The target was a bacterial peptidoglycan binding-like domain-containing protein.

Target sequence: MSNNSEIKCLQTFLKSQGVDIYPEGFVTGYFGSLTRSAVIRFQEKYRVEILAPLGLFSGTGVVGPATRIKINFFLSDG

Starting antibody Fv, numbered sequentially along each chain: VH: EVQLQQSGAELVKPGASVKLSCTASGFDDDSNPSHWVKQRPEQGLEWIGRIMPSDQDTKYDPKFQGKATITADTSSNSAYLQLSSLTSEDTAVYYCSRLDVQEKRQYWGQGTLVTVSA VL: DIQMTQSPSSLSASLGGKVTITCKASQDIFNNVAWYQHKPGKGPRLLIHYADTLQPGIPSRFSGSGSGRDYSFSISNLEPEDIATYYCLQAFSEPTFGGGTKLEIK

Predicted starting complex, target first:
Amino acid sequence: MSNNSEIKCLQTFLKSQGVDIYPEGFVTGYFGSLTRSAVIRFQEKYRVEILAPLGLFSGTGVVGPATRIKINFFLSDG
Amino acid sequence: EVQLQQSGAELVKPGASVKLSCTASGFDDDSNPSHWVKQRPEQGLEWIGRIMPSDQDTKYDPKFQGKATITADTSSNSAYLQLSSLTSEDTAVYYCSRLDVQEKRQYWGQGTLVTVSA
Amino acid sequence: DIQMTQSPSSLSASLGGKVTITCKASQDIFNNVAWYQHKPGKGPRLLIHYADTLQPGIPSRFSGSGSGRDYSFSISNLEPEDIATYYCLQAFSEPTFGGGTKLEIK
């Protein structure tokens, strides 16, 4: 997600995951440090699917393929 | 060059507190979590916790809640580990660690020895 | 809290030989195990992730295997630079390290 509307979609999704993931909850269309922190928290919650297969114990803050797959699972299930 | 530089060795008395520092340079993103790990020769490695530098959000292993306090200073690109009420069990080498996202590589500092001695 | 029981605690082996280290998890961790090399005065170095996937730049004489709760790590064709302490780490939940294995070469 790299353009304004895609970033708003991401932020809306992160907000839907709860205050533990995105406490600020802003849907700005700008991928800043608060959004990156929310992505990291999401990756930590789903580390089994996102981080561990990549050999990482630290969240990246980047919405890469593994993160997008998990997000899309939620969006298609809803 | 990506680097994590930790503060020097500490010799401290039981009951005191100590604050260790870890300064990052050359990383592609200064908002990634800083992690702290404890190493005792006979106990191996223990994850202490991590901090999100942008909002100071922390997460700790329950064994270290009340013992460890992790803070960060984004202006100096530094993370800190404070250990309180020191005992001989706190004698260890402490490592900081941080992901370089561009390289997809977890970097580690050189370690800081804390010795708690009467 | 997931415990990682690593054995043996120490090993002694000959140059050119092979060693195997094991870790047993207290529950299924679905291959979410990593193996680290640690030398005094340096930070830990990731060798293997996801049970059997070798990190870029790590020699192929390092290998990992296992499933469920039972995981193994091997070093073949031992070299002097392999003197280190080795740790497993579970990444299924909040990270938990094994107790470590100190390797000496004689």

Every structure and binding outcome here came from prediction, with nothing measured in the laboratory.

The first design carried heavy-chain M52L in CDR-H2, where the methionine rested against I40 on a helix of the target. The substitution was computed to be favorable. Leucine kept the contact with I40 and also reached the target's S37, although nearby heavy-chain S54 lost its hydrogen bond to that serine. A branched, less flexible hydrocarbon probably fitted this patch of helix more snugly than methionine had. This design became the parent, the best so far and the basis for the next substitution.

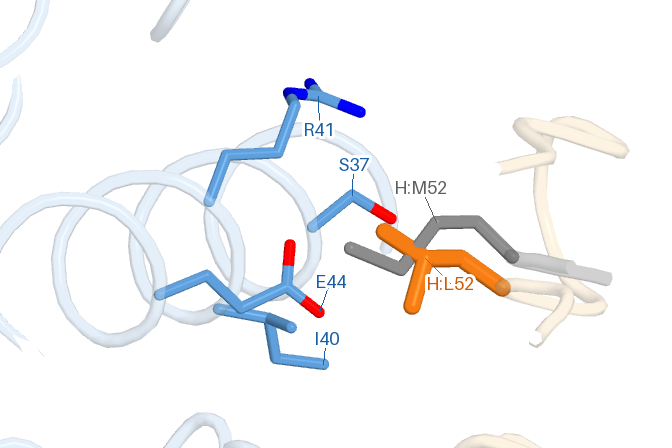
Heavy-chain M52L is shown beside target S37, I40, R41 and E44, with the old side chain in gray, the new one in orange and the target's residues in blue. Dashes in these pictures mark polar contacts in a single prediction; the text counts only contacts that most of the models share.

Light-chain S93Y replaced a CDR-L3 serine that only grazed the target's R47. The result was computed to be unfavorable. Tyrosine made no better contact with R47, and the adjacent light-chain E94 lost its salt bridge to that arginine. The ring may have disturbed the ion pair while supplying nothing in return.

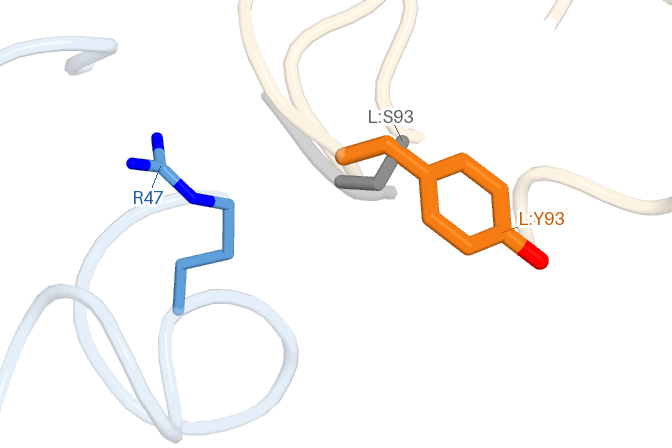
Light-chain S93Y is shown with target R47.

In CDR-H1 of the parent, heavy-chain N32 formed a hydrogen bond with the target's R36. Substituting it, as N32H, was computed to be unfavorable. Histidine found no lasting contact with the target. Elsewhere, heavy-chain S54 regained its bond to target S37 and light-chain N32 met target V48, while the salt bridge from light-chain E94 to target R47 disappeared. The ring may have been awkward to accommodate, but changes scattered over both chains did not single out a cause.

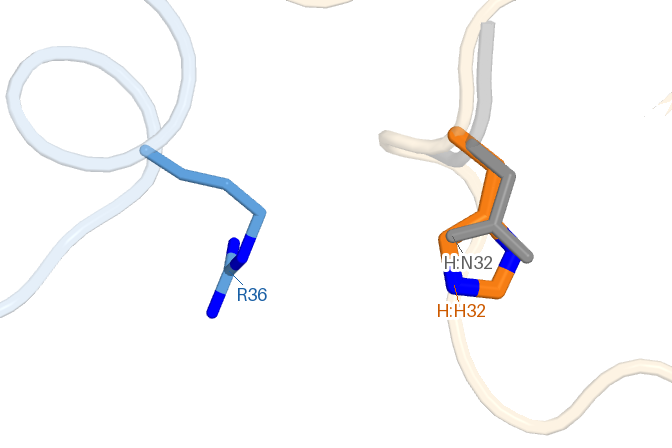
Heavy-chain N32H is shown with target R36.

Heavy-chain S97, at the base of CDR-H3, lay in marginal contact with the target's F57. The S97Y design was computed to be strongly unfavorable, and its binding arrangement could not be predicted with confidence, so there were no reliable new contacts to examine. A plausible reading was that tyrosine did not fit. Heavy-chain H35, Q106 and W108 and light-chain P95 already surrounded F57, and a small residue in such a crowded place need not have spare room beside it.

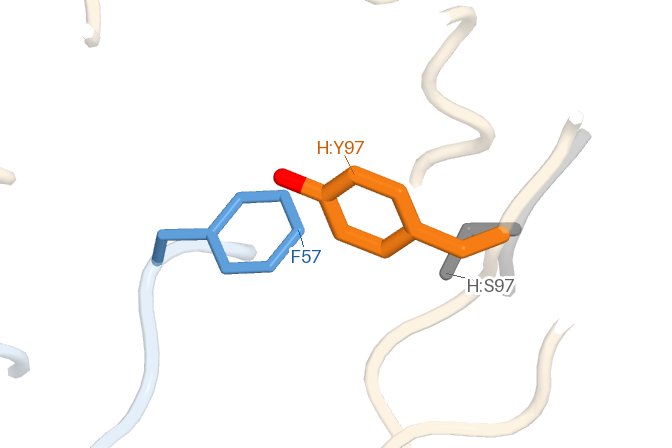
Heavy-chain S97Y, laid onto the parent's pose, is shown with target F57.

Further along CDR-H3, heavy-chain L99G removed a leucine side chain that lay against S58 and T60 in a target loop. This was computed to be highly unfavorable. Glycine retained only a faint contact with S58. Heavy-chain S31 traded a hydrogen bond to target R36 for packing, light-chain L89 met target F57, and the backbone of light-chain S93 bonded to target R47, but these adjustments did not compensate. The likely cost was the loss of nonpolar surface covering the target loop, perhaps compounded by the flexibility that glycine brings.

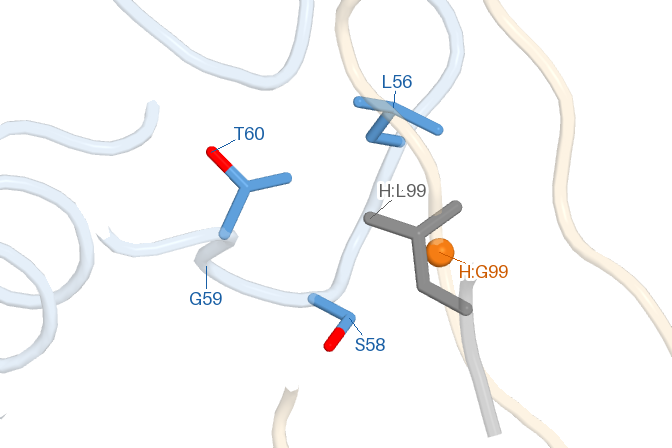
Heavy-chain L99G is shown with target L56, S58, G59 and T60.

The next design, heavy-chain L52E, altered the leucine that sat against the target's S37 and I40. The computed effect was strongly unfavorable, and the prediction settled on no trustworthy complex. Although the target's R41 was nearby, the immediate partner of this position was an isoleucine. Pressing a carboxylate against hydrocarbon strips away its water without replacing the lost interactions, which would explain why methionine and leucine both fared better here.

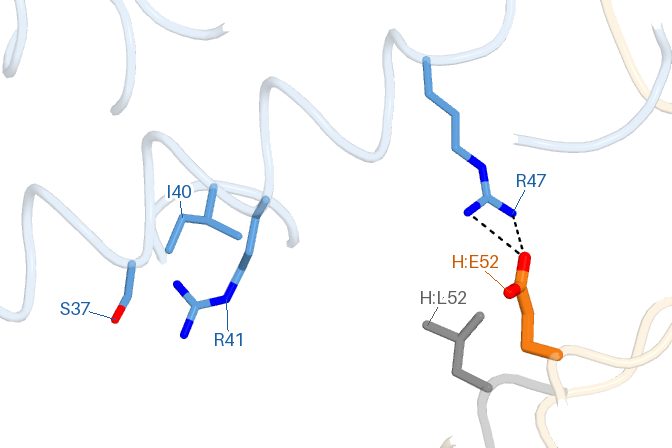
Heavy-chain L52E is shown with target S37, I40, R41 and R47.

Light-chain E94R reversed the charge of the CDR-L3 glutamate that formed a salt bridge with the target's R47. The reversal was computed to be unfavorable. The new arginine held no steady contact with the target, and the only gain was between light-chain L89 and target F57. An attraction had been exchanged for two positive charges in the same neighborhood, so the side chain probably turned away.

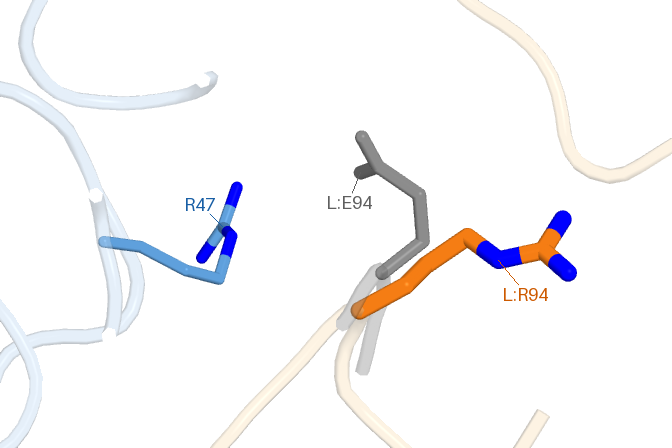
Light-chain E94R is shown with target R47.

Light-chain H49 was a framework residue, yet it hydrogen-bonded to the backbone of the target's P53 and leaned on L54 and G55. Replacing it in H49I was computed to be unfavorable. Isoleucine kept only the contact with G55, while light-chain L89 again met target F57. Histidine offers a flat face for packing and a ring nitrogen for hydrogen bonding, and this site, where a target helix ended, appeared to use both. Isoleucine could supply neither.

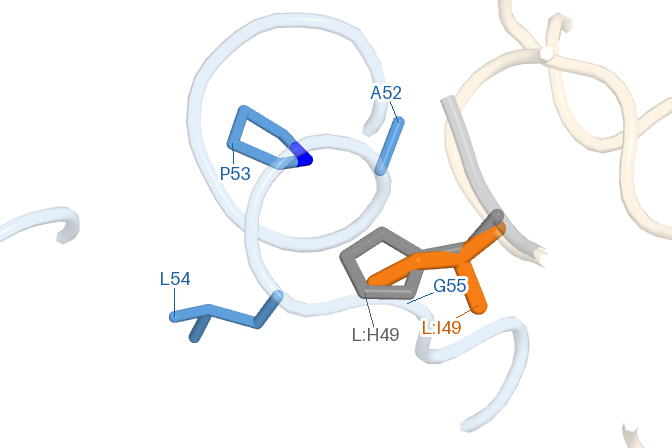
Light-chain H49I is shown with target A52, P53, L54 and G55.

Light-chain A91L changed a CDR-L3 alanine that just brushed the target's R47 and A52. This design was computed to be favorable. Leucine nestled against A52, G55 and F57 of the target, with no other contacts noticeably gained or lost. It seemed to fill a space that alanine had left empty, and the very small target residues A52 and G55 would have allowed a close approach. The design became the new parent, carrying heavy-chain M52L and light-chain A91L.

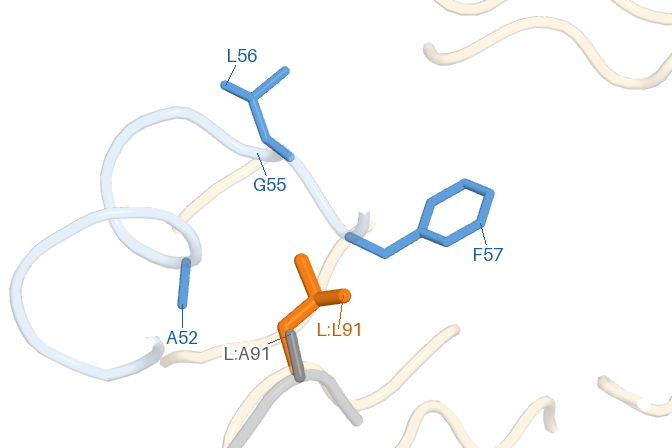
Light-chain A91L is shown with target A52, G55, L56 and F57.

Heavy-chain N32P returned to the asparagine that hydrogen-bonded to the target's R36. It was computed to be neutral, and the parent was retained. Proline only skimmed R36, and that arginine also lost its packing with heavy-chain D29 and both hydrogen bonds with heavy-chain S31. Heavy-chain S54 recovered its bond to target S37. That so much could go at no clear cost suggested that these contacts with R36 contributed little, perhaps because water can readily replace polar partners.

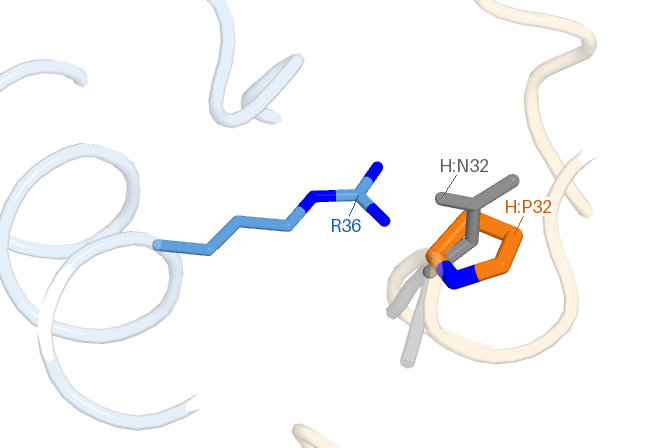
Heavy-chain N32P is shown with target R36.

In CDR-L3, light-chain F92Y added a hydroxyl to the phenylalanine that lay against the target's V48. The computed outcome was essentially unchanged, and the substitution was not kept. Tyrosine made the same contact with V48. The ring presumably did the work in both cases, while the hydroxyl found no partner on the target.

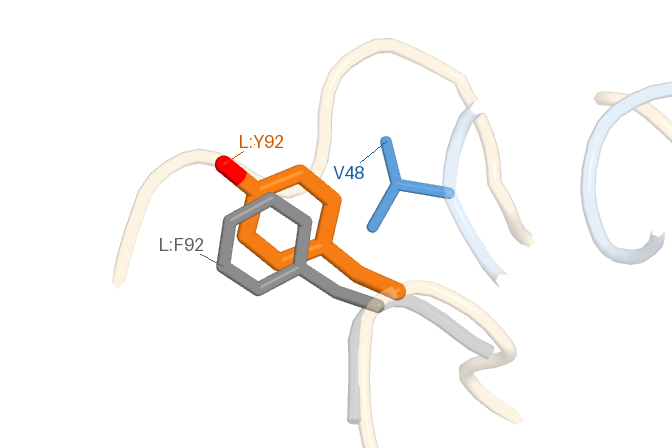
Light-chain F92Y is shown with target V48.

Heavy-chain N32T put threonine in place of the asparagine bonded to the target's R36. The design was computed to be neither favorable nor unfavorable, so asparagine stayed. Threonine made just a glancing contact with target T60, and heavy-chain S31 exchanged its hydrogen bonds to R36 for packing. Since proline and threonine both gave up the asparagine's bond without penalty, the loss of that bond was unlikely to account for the histidine result. Compact side chains seemed to be acceptable here, although histidine had been tested in an earlier parent.

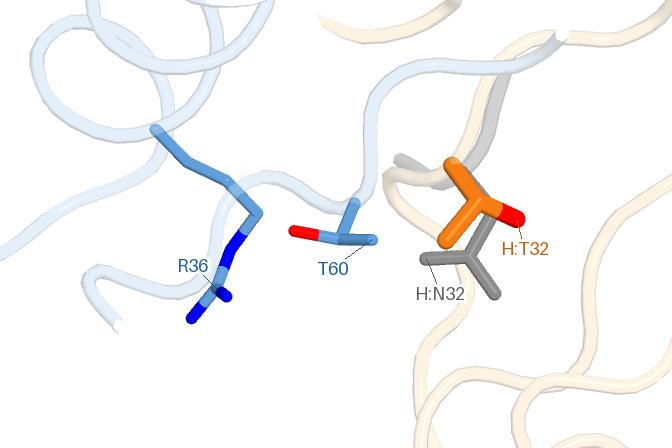
Heavy-chain N32T is shown with target R36 and T60.

Light-chain L91F introduced an aromatic ring where leucine touched the target's A52, G55 and F57. The substitution was computed to be markedly unfavorable. Phenylalanine kept A52 and G55 but lost F57. Light-chain Y50 and L89 picked up contacts with target A52 and F57, respectively, while heavy-chain V101 parted from target V62 and light-chain H49 from target L54. The larger, rigid ring probably overfilled the space and nudged the target out of position. Alanine, leucine and phenylalanine together pointed to a preference for an intermediate size.

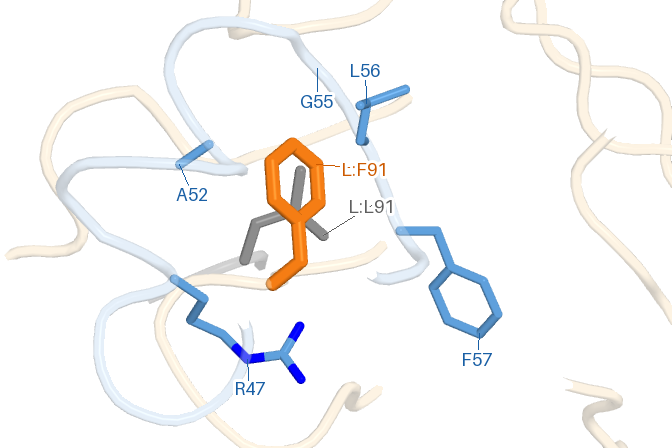
Light-chain L91F is shown with target R47, A52, G55, L56 and F57.

Heavy-chain S31, in CDR-H1, hydrogen-bonded to the target's R36 through both its backbone and its side chain. With S31Y, the computed outcome stayed about level, and the parent stood. Tyrosine made only light contact with target R36 and I40, and heavy-chain S54 bonded to target S37 once more. As with the proline and threonine substitutions next door, the hydrogen bonds to R36 appeared to be dispensable.

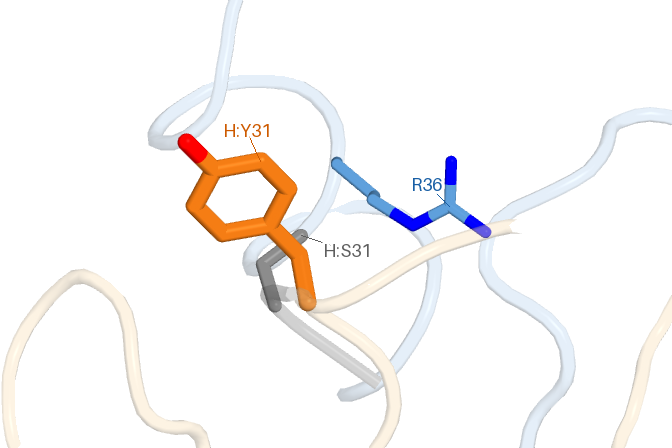
Heavy-chain S31Y is shown with target R36.

Heavy-chain L99Y enlarged the CDR-H3 leucine that covered the target's S58 and T60. This was computed to be neutral and was not carried forward. Tyrosine lay against target L56 and T60, and heavy-chain N32 gained a hydrogen bond to the T60 backbone. Meanwhile, heavy-chain V101 lost its contact with T60, and heavy-chain S31 lost its bonds to target R36. The ring apparently provided enough nonpolar surface to stand in for leucine, which glycine had been unable to do.

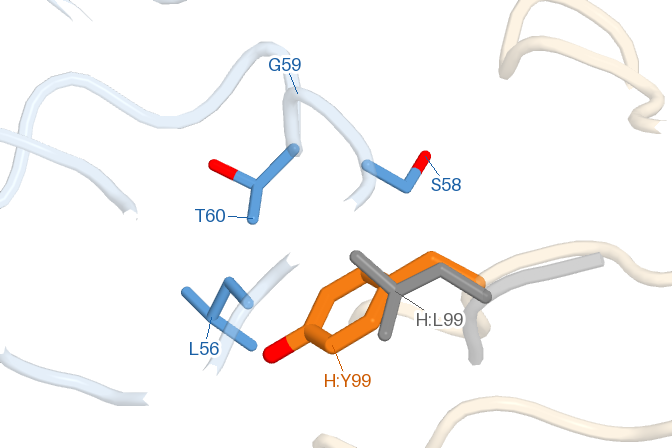
Heavy-chain L99Y is shown with target L56, S58, G59 and T60.

The same leucine, with its contacts to target S58 and T60, was exchanged for a polar residue of similar size in heavy-chain L99Q. That exchange was computed to be strongly unfavorable. Glutamine touched target L56 and S58 and hydrogen-bonded to the backbone of F57 and S58, but no longer covered T60. Light-chain L89 met target F57, while light-chain L91 lost target A52 and heavy-chain D29 stopped packing against target R36. The new hydrogen bonds may not have repaid the cost of removing water from the amide. Across this position, the two acceptable residues, leucine and tyrosine, shared a broad nonpolar surface and a contact with T60.

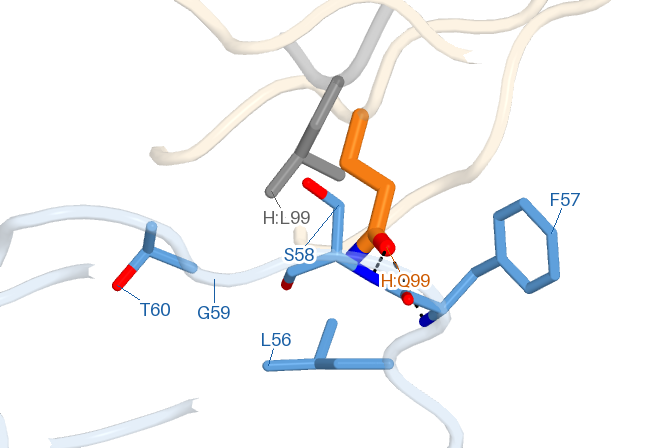
Heavy-chain L99Q is shown with target L56, F57, S58, G59 and T60.

Heavy-chain S54Y replaced a CDR-H2 serine that, in the parent, was only loosely in touch with the target's S33 and S37. No appreciable change was computed, and serine was retained. Tyrosine did settle against S33, but a contact with one small polar residue probably buried too little nonpolar surface to matter.

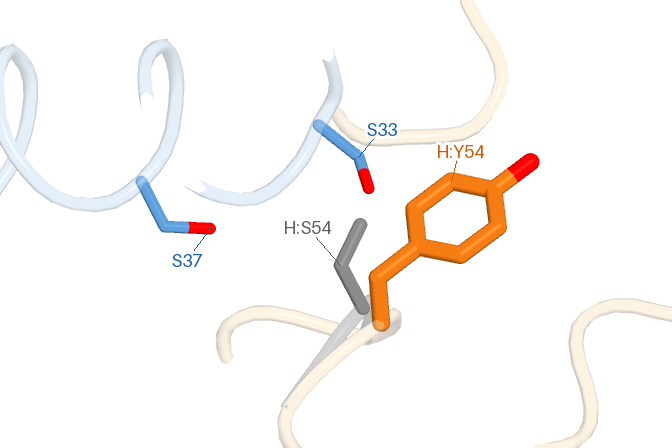
Heavy-chain S54Y is shown with target S33 and S37.

Light-chain Q55H changed a CDR-L2 glutamine that had no persistent contact with the target. The design was computed to be about equivalent to the parent, which remained in place. Histidine did not engage the target either, so the position seemed to lie outside the working interface.

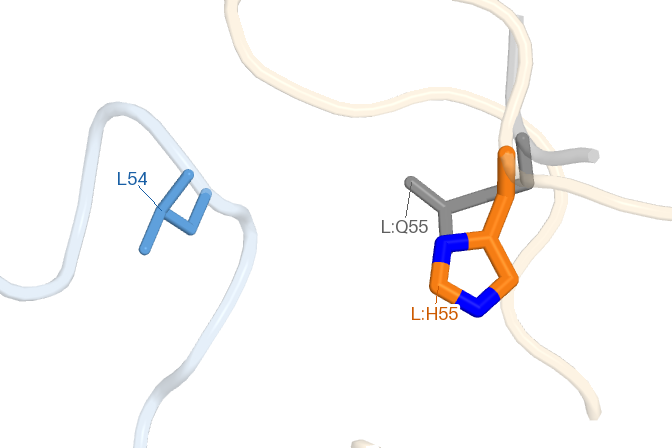
Light-chain Q55H is shown with target L54.

The best design overall therefore combined heavy-chain M52L with light-chain A91L. It was computed to be far more favorable than the starting antibody, and its interface was predicted with confidence.

Final sequence: VH: EVQLQQSGAELVKPGASVKLSCTASGFDDDSNPSHWVKQRPEQGLEWIGRILPSDQDTKYDPKFQGKATITADTSSNSAYLQLSSLTSEDTAVYYCSRLDVQEKRQYWGQGTLVTVSA VL: DIQMTQSPSSLSASLGGKVTITCKASQDIFNNVAWYQHKPGKGPRLLIHYADTLQPGIPSRFSGSGSGRDYSFSISNLEPEDIATYYCLQLFSEPTFGGGTKLEIK

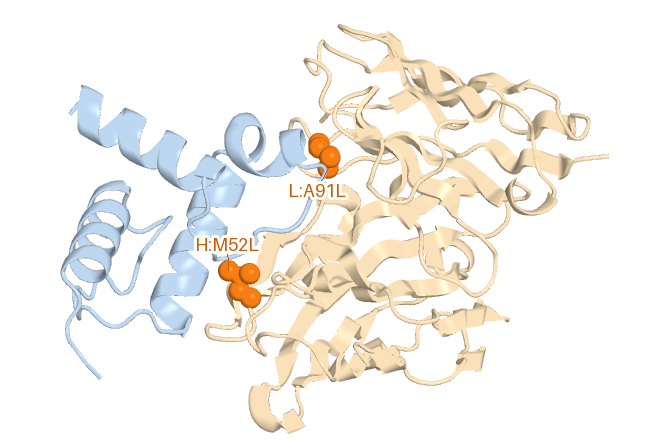
The whole final complex is shown with the target in pale blue, the binder in pale orange and the side chains that differ from the start as orange spheres.

Taken together, the predictions favored well-fitted nonpolar side chains at three positions. Leucine was preferred at heavy-chain 52, against target S37 and I40, and at light-chain 91, against target A52, G55 and F57. Heavy-chain 99 needed a substantial, largely nonpolar residue over target T60, with leucine or tyrosine serving equally. Around these, the predictions favored a small serine at heavy-chain 97, beside the enclosed target F57, and histidine at light-chain 49, where it could bond to the backbone of target P53. An aromatic ring at light-chain 92 covered target V48, with or without a hydroxyl.

Charge pairing completed the modelled interface. Heavy-chain D29 met target R36, heavy-chain D55 and D57 met target R41, and heavy-chain R50 and K59 met target E44, although none of these residues was varied. Glutamate was favored over arginine at light-chain 94, near target R47, even though that salt bridge was not a steady feature of the final model. Heavy-chain 31 and 54 and light-chain 55 tolerated the substitutions tried, as did heavy-chain 32 except for histidine.

The predictions argued against glutamate at heavy-chain 52, glycine or glutamine at heavy-chain 99, isoleucine at light-chain 49, and aromatic bulk at heavy-chain 97 or light-chain 91 and 93. On this target, they rewarded nonpolar side chains sized to the available space more reliably than added bulk or extra hydrogen bonds.